Antibody variants against the DAGKc domain of human diacylglycerol kinase theta

The target was the DAGKc domain of human diacylglycerol kinase theta: PDSCPLLVFVNPKSGGLKGRDLLCSFRKLLNPHQVFDLTNGGPLPGLHLFSQVPCFRVLVCGGDGTVGWVLGALEETRYRLACPEPSVAILPLGTGNDLGRVLRWGAGYSGEDPFSVLLSVDEADAVLMDRWTILLDA

The starting binder was an antibody Fv: VH: EVQLVQSGAEVKKPGSSVKVSCKASGYTFDEYNIHWVRQAPGQGLEWIGEIQPFFELGNYNQKFKDRATLTVDKSTSTAYMELSSLRSEDTAVYYCARDIVTGDYPGLMDIWGQGTLVTVSS VL: DIQMTQSPSSVSASVGDRVTITCKASQGIRNWLAWYQQKPGKSPKLLIYANGNRPSGVPSRFSDSGSGTDFTLTISSLQPEDFATYFCQQSYGREITFGGGTKVEIK

A model of the two together, with the target as the first chain:
Amino acid sequence: PDSCPLLVFVNPKSGGLKGRDLLCSFRKLLNPHQVFDLTNGGPLPGLHLFSQVPCFRVLVCGGDGTVGWVLGALEETRYRLACPEPSVAILPLGTGNDLGRVLRWGAGYSGEDPFSVLLSVDEADAVLMDRWTILLDA
Amino acid sequence: EVQLVQSGAEVKKPGSSVKVSCKASGYTFDEYNIHWVRQAPGQGLEWIGEIQPFFELGNYNQKFKDRATLTVDKSTSTAYMELSSLRSEDTAVYYCARDIVTGDYPGLMDIWGQGTLVTVSS
Amino acid sequence: DIQMTQSPSSVSASVGDRVTITCKASQGIRNWLAWYQQKPGKSPKLLIYANGNRPSGVPSRFSDSGSGTDFTLTISSLQPEDFATYFCQQSYGREITFGGGTKVEIK
Repeated sequence: PDSCPLLVFVNPKSGGLKGRDLLCSFRKLLNPHQVFDLTNGGPLPGLHLFSQVPCFRVLVCGGDGTVGWVLGALEETRYRLACPEPSVAILPLGTGNDLGRVLRWGAGYSGEDPFSVLLSVDEADAVLMDRWTILLDA
Repeated sequence: EVQLVQSGAEVKKPGSSVKVSCKASGYTFDEYNIHWVRQAPGQGLEWIGEIQPFFELGNYNQKFKDRATLTVDKSTSTAYMELSSLRSEDTAVYYCARDIVTGDYPGLMDIWGQGTLVTVSS
Repeated sequence: DIQMTQSPSSVSASVGDRVTITCKASQGIRNWLAWYQQKPGKSPKLLIYANGNRPSGVPSRFSDSGSGTDFTLTISSLQPEDFATYFCQQSYGREITFGGGTKVEIK
């Protein structure tokens, strides 16, 4: 239950300044090794870091193209991952957030408190947040 | 500069264990996997396993899974490979290597240690 | 695991020769294949990977090709410093495997 860490991908160029601000905020709230800037080598560095983690979850912050990029990378690397089909949550950062709406995130990120975003991910899967509770208490 | 510096050569008896160290410098230790690869005299390269220092989770060649243990000490930026129940066939040079992930390709071993000769003899 | 069959095991060649080394994977590995060069008494060195990706300092006479199961390393004009053993490596599977090696020797 408390061994399912969160891997966060952020496209800081998405949503104007929202992506950059969110990247900084998540790095303060989470262990920085769990938060990856997609402009620095795409999704592979994060997926490789987590490759031996037996259960993890993914949060993708960006538009539809960013989500496609991360999902493509997950498929390309699934044979190497100890957790080949991690659950994926999407925080939409653009104006065309069709996939985010399908996955219950509404019309997009509008500057909500990053802690509230992490709690929304927790509500989707309570097992995930045992680890996040420890990080937030620090 | 990025360096991996390994412990010195060892002579061991059959049935014993060996623990080889690999000290990393010049980069953020937790961000890169460390691989262990061995090469018996006159032979090719054989992958033993890898460890991710941040999670301290290893992935092993099934041939070695019951005898090899990969660990790290994050405070000293040092990786260790322990091989137990040694046999003469384990005589080899043991390398550590840093894994670097590019945008297109995981699992590249871009920086290698100098190697540690382990000789197993009666 | 994914077996890598590398051929030939050795080749004798002269400076200026074109040398071709092949690797065959036991299953598809996309283009997730790397080549290493090892000189006697030295650690292996990453040479080229994923169809034309050369680390800084690797000469352009080294090229690679292939996808799926069949891969080649080509040295277009062999130089004295290229006499070494060459290994392929796949990283598609959970267990990394190497080819058996190809020793390139002076004729």

Heavy and light chain residues carry the prefixes H: and L:, with sequential numbering along each chain, and unprefixed residues are the target's. All structures and binding effects here were computed, not measured.

At the site, the heavy chain covered helical His33, His48, Leu49 and Phe50, plus loop residues Gln52 and Val53. The light chain met the helix bearing Glu76 and Arg80. Each variant was compared with its template, the best design so far, and only improvements were carried forward.

The first variant combined H:Q52F, H:T102M and L:G93D. H:Gln52 had rested on Leu49, H:Thr102 had grazed Leu44, and the L:Gly93 backbone had hydrogen-bonded to Arg80. In silico, affinity probably declined. Phenylalanine reached nothing new, and L:Arg30 lost its salt bridge to Glu76, a possible cause.

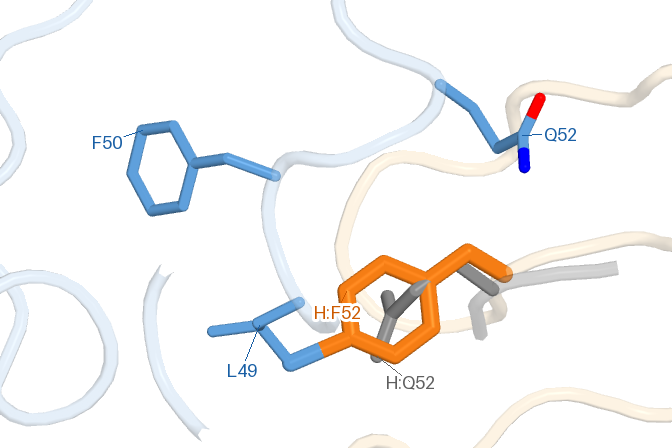
H:Q52F near Leu49, Phe50 and Gln52, with the old side chain gray, the new orange and the target's residues blue. Each close-up shows one of several predicted models, with close polar atoms joined by dashes; the discussion ignores those that don't recur across predictions.

Next came H:Q52L, again beside Leu49, with H:G103L and H:P106Q, where glycine had brushed Gly41 and Leu44, and proline His48 and Arg80. The prediction was a probably poorer binder. H:Leu103 met Gly41 and H:Gln106 hydrogen-bonded to His48, but losing the H:Asp99 bond to His48 and the Glu76 salt bridge may have cost more.

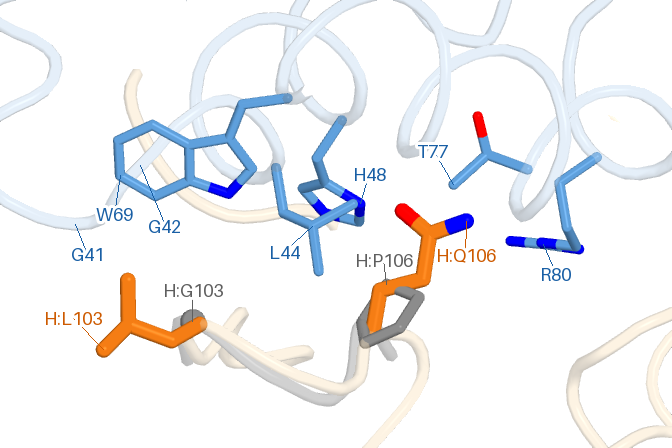
H:G103L and H:P106Q with Gly41, Leu44, His48 and Arg80.

H:I100M and L:G52N changed residues with no lasting target contact. Afterwards, the modelled binder likely bound more loosely. Neither replacement engaged the target, yet H:Asp99 and H:Val101 lost interactions with His48, suggesting an indirect effect on loop shape.

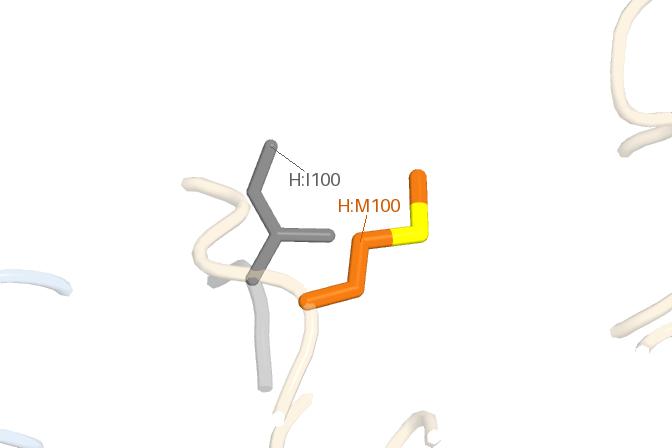
H:I100M, with no target residue close enough to draw.

H:Q52M, H:Y105I and L:S91F altered, respectively, a Leu49 contact, a faint Leu44 contact and a residue whose backbone bonded to Arg80. When they entered the template, predicted binding was greatly weakened. The antibody could not be placed reliably, so contacts offered no explanation.

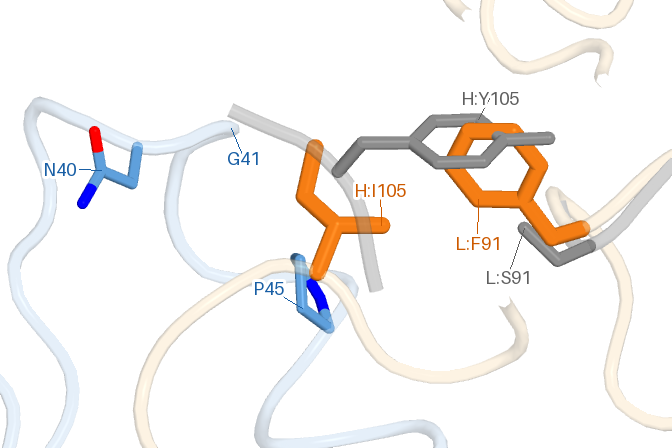
H:Y105I and L:S91F near Asn40, Gly41 and Pro45, with the old binder overlaid on the new pose.

H:L57W and H:N59L replaced two residues lying against Gln52, the leucine also touching Val53. With them, the binder was expected to hold the target far less firmly. No dependable arrangement emerged; perhaps tryptophan crowded this loop, or the polar asparagine was missed.

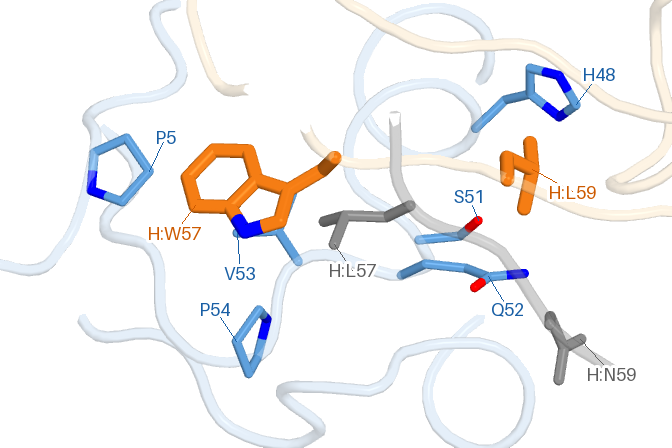
H:L57W and H:N59L with Ser51, Gln52 and Val53.

Another variant paired H:Q52W, at the Leu49 contact, with L:R30Y, at the Glu76 salt bridge. Carrying both, the binder was predicted to be about as strong as the template. The pose changed, with tryptophan covering His33, Gln34, Leu49 and Phe50, and tyrosine meeting Gly41. Broader packing may have offset the lost charge pair.

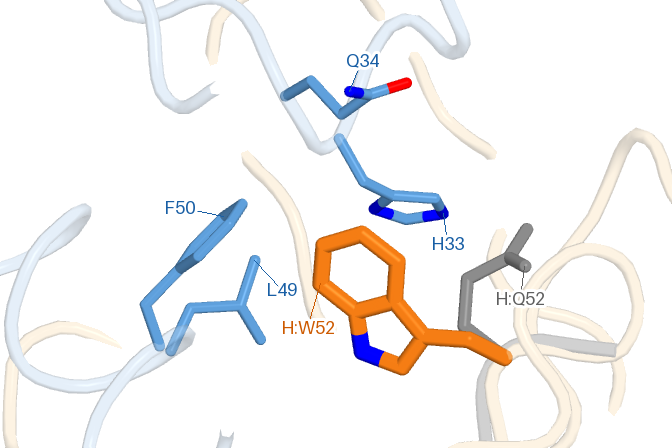
H:Q52W with His33, Gln34, Leu49 and Phe50, the old binder overlaid on the new pose.

H:T28D was combined with H:I100M, both at positions lacking steady contact. Computed affinity was on par with the template. H:Asp28 hydrogen-bonded to His33, while L:Trp32 and L:Ser91 lost interactions with Arg80, plausibly an even trade.

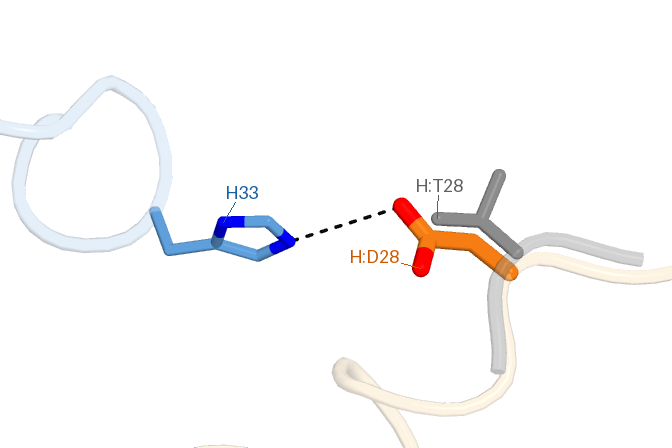
H:T28D beside His33.

H:Q52W returned with H:V101W and H:T102F. The valine had nestled against Leu44, Pro45 and His48, while the threonine had skimmed Leu44. Together they made a far poorer predicted binder, with no trustworthy pose. Since H:Trp52 had been tolerated in another combination, suspicion fell on the adjacent aromatics in CDR-H3, perhaps too bulky for this helix face.

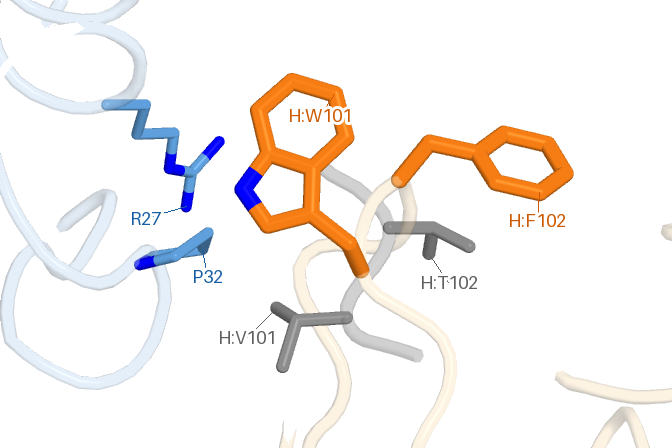
H:V101W and H:T102F near Arg27 and Pro32, with the old binder overlaid on the new pose.

H:D99N and H:G107Q changed an aspartate hydrogen-bonded to His48 and a glycine just reaching it. In the model, the antibody bound much as before. Asparagine kept the bond, suggesting that it needed no negative charge. H:Gln107 bonded to Arg80, possibly balancing lost light chain contacts with Glu76, Tyr79 and Arg80.

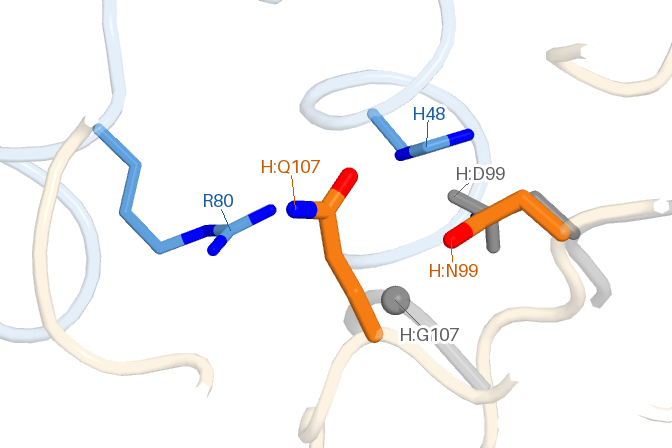
H:D99N and H:G107Q with His48 and Arg80.

Then came H:G58A, H:G103E and L:S91A. The first glycine had grazed Gln52, the second Gly41 and Leu44, and the serine backbone had bonded to Arg80. When these were introduced, predicted binding improved, and this variant became the template. H:Glu103 settled against Gly41, and L:Arg94 gained a backbone-to-backbone hydrogen bond with Tyr79. The alanines made little or no contact but may have steadied their loops; no single mutation could be credited.

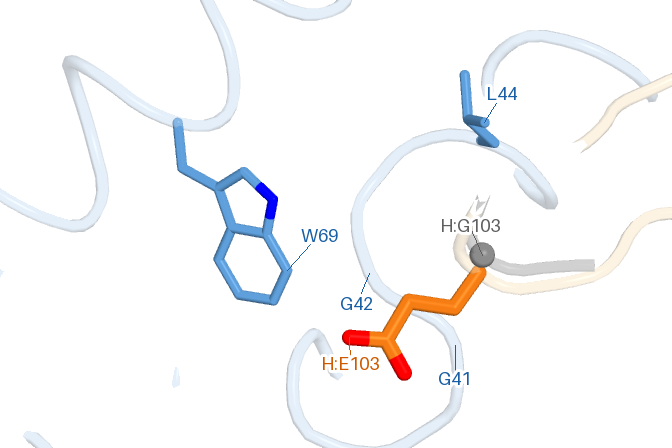
H:G103E with Gly41, Gly42, Leu44 and Trp69.

H:E103G removed the side chain lying on Gly41, while L:N51T changed a residue without stable contact. With both, the modelled binder held the target far less firmly, and its placement was uncertain. The starting design had managed with glycine here, so the reversal alone was not an obvious explanation.

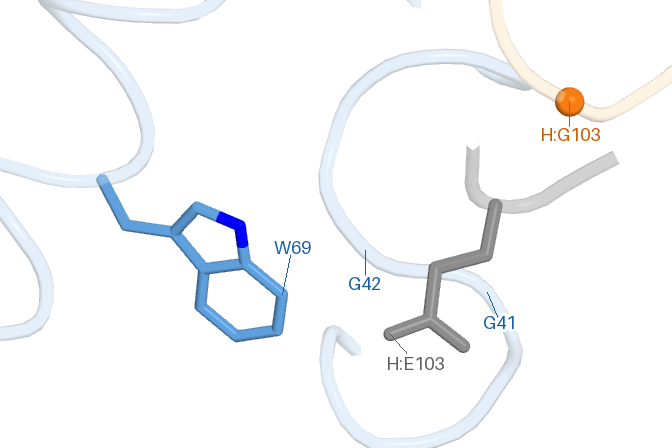
H:E103G with Gly41, Gly42 and Trp69.

H:D30N, H:N33V and H:F55W followed. The aspartate had hydrogen-bonded to His33, the asparagine had brushed His48 and Ser51, and the phenylalanine had sat among Pro5, Leu49, Phe50 and Val53. This variant was predicted to be much weaker than the template. Valine reached His48 and tryptophan kept the hydrophobic partners, even bonding to the Leu49 backbone. However, H:Asn30 left His33 and the Tyr79 backbone bond disappeared, losses that seemed to explain only part of the drop.

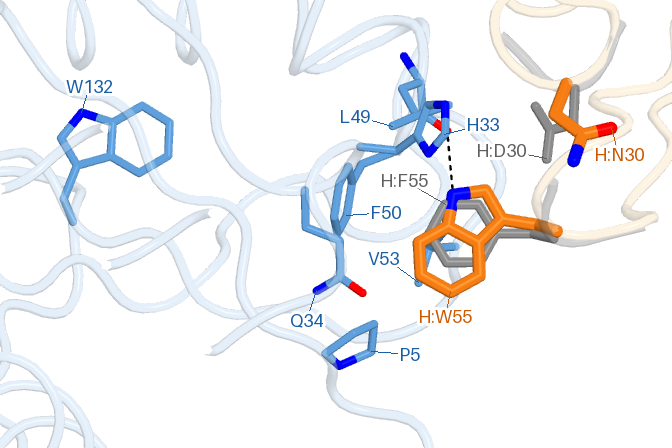
H:F55W and H:D30N with Pro5, His33, Leu49, Phe50 and Val53.

H:E31T, H:N33L and L:G93T replaced a glutamate resting on His33, that same asparagine, and a glycine skimming Tyr79 and Arg80. In silico, affinity declined. Leucine leaned on His48 and the L:Thr93 backbone bonded to Arg80, but H:Thr31 scarcely reached the target. Lost hydrogen bonds, from H:Asp30 to His33 and L:Arg94 to the Arg80 backbone, may have tipped the balance.

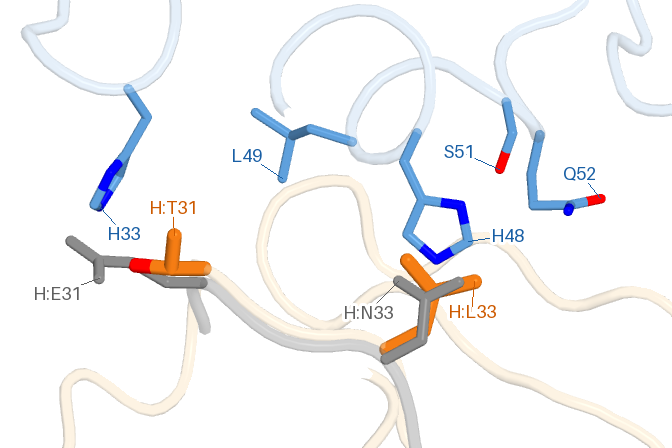
H:N33L and H:E31T with His33, His48 and Leu49.

The same heavy chain positions received H:E31I and H:N33L, alongside H:P106F, where proline had only grazed Leu44 and His48. These made a far better predicted binder, which became the template. H:Phe106 lay against Leu44, Leu47, His48, Ser51, Thr77 and Arg80, spanning two helices. H:Ile31 covered His33 and Leu49, while H:Leu33 and H:Tyr32 met His48. Because H:Leu33 had also appeared in a losing variant, nonpolar surface buried by the ring and the isoleucine seemed the likelier cause, though neither was tested alone.

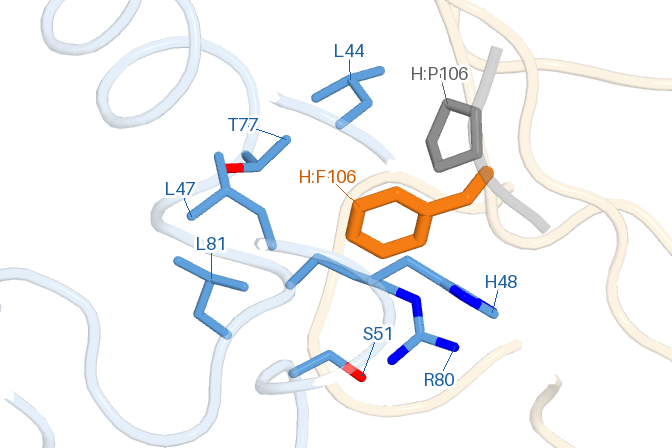
H:P106F among Leu44, Leu47, His48, Thr77 and Arg80.

H:L108A and H:D110I altered CDR-H3 residues with no persistent target contact. Afterwards, the antibody was expected to bind slightly tighter, and both mutations were kept in the template. Neither new residue engaged the target and some packing elsewhere was lost, so the contacts left the gain unexplained.

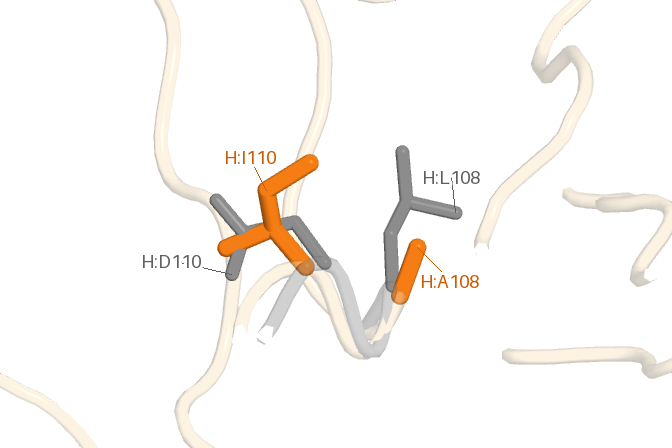
H:L108A and H:D110I, with no target residue close enough to draw.

H:E50L was paired with H:F55Y. The glutamate had hydrogen-bonded to Gln52 and formed a salt bridge with Arg80, while the phenylalanine had occupied its hydrophobic patch. With these in the template, predicted binding weakened. Leucine still touched Gln52 but could make neither polar interaction, and tyrosine kept Phe50 and Val53 while losing Pro5 and Leu49. Either the missing charge or a hydroxyl in nonpolar surroundings could have been responsible.

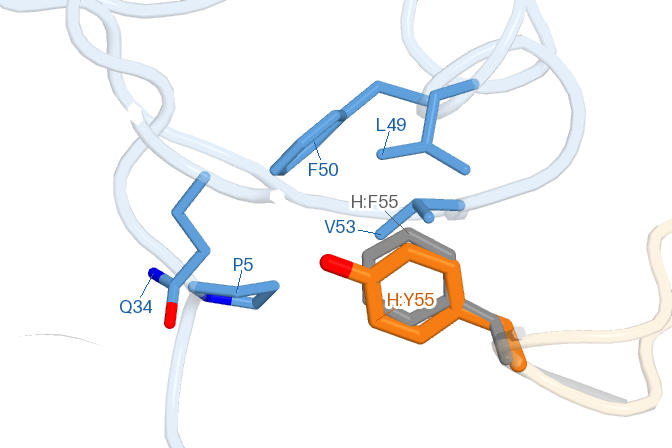
H:F55Y with Pro5, Leu49, Phe50 and Val53.

The best design overall, predicted to bind far better than the start, carried H:E31I, H:N33L, H:G58A, H:G103E, H:P106F, H:L108A, H:D110I and L:S91A: VH: EVQLVQSGAEVKKPGSSVKVSCKASGYTFDIYLIHWVRQAPGQGLEWIGEIQPFFELANYNQKFKDRATLTVDKSTSTAYMELSSLRSEDTAVYYCARDIVTEDYFGAMIIWGQGTLVTVSS VL: DIQMTQSPSSVSASVGDRVTITCKASQGIRNWLAWYQQKPGKSPKLLIYANGNRPSGVPSRFSDSGSGTDFTLTISSLQPEDFATYFCQQAYGREITFGGGTKVEIK

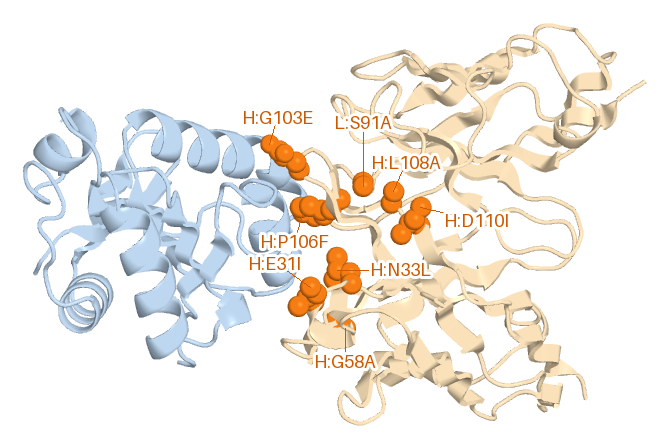
The final complex, with the target pale blue, the binder pale orange and side chains that differ from the start as orange spheres.

What, then, did this target want? The predictions favored a hydrophobic center, with an aromatic H:Phe106 between the His48 and Arg80 helices, H:Phe54 and H:Phe55 around Leu49, and aliphatic H:Ile31, H:Leu33 and H:Val101 against the histidines. Around it they favored polar partners: acidic H:Glu50 for Gln52 and Arg80, H:Glu103 reaching Gly41, basic L:Arg30 for Glu75 and Glu76, and backbone bonds from L:Tyr92 and L:Arg94 to Arg80 and Tyr79. They disfavored variants that enlarged H:Phe55, H:Leu57 or H:Val101, or removed the glutamates H:Glu50 or H:Glu103, although each warning came from mutations made in combination.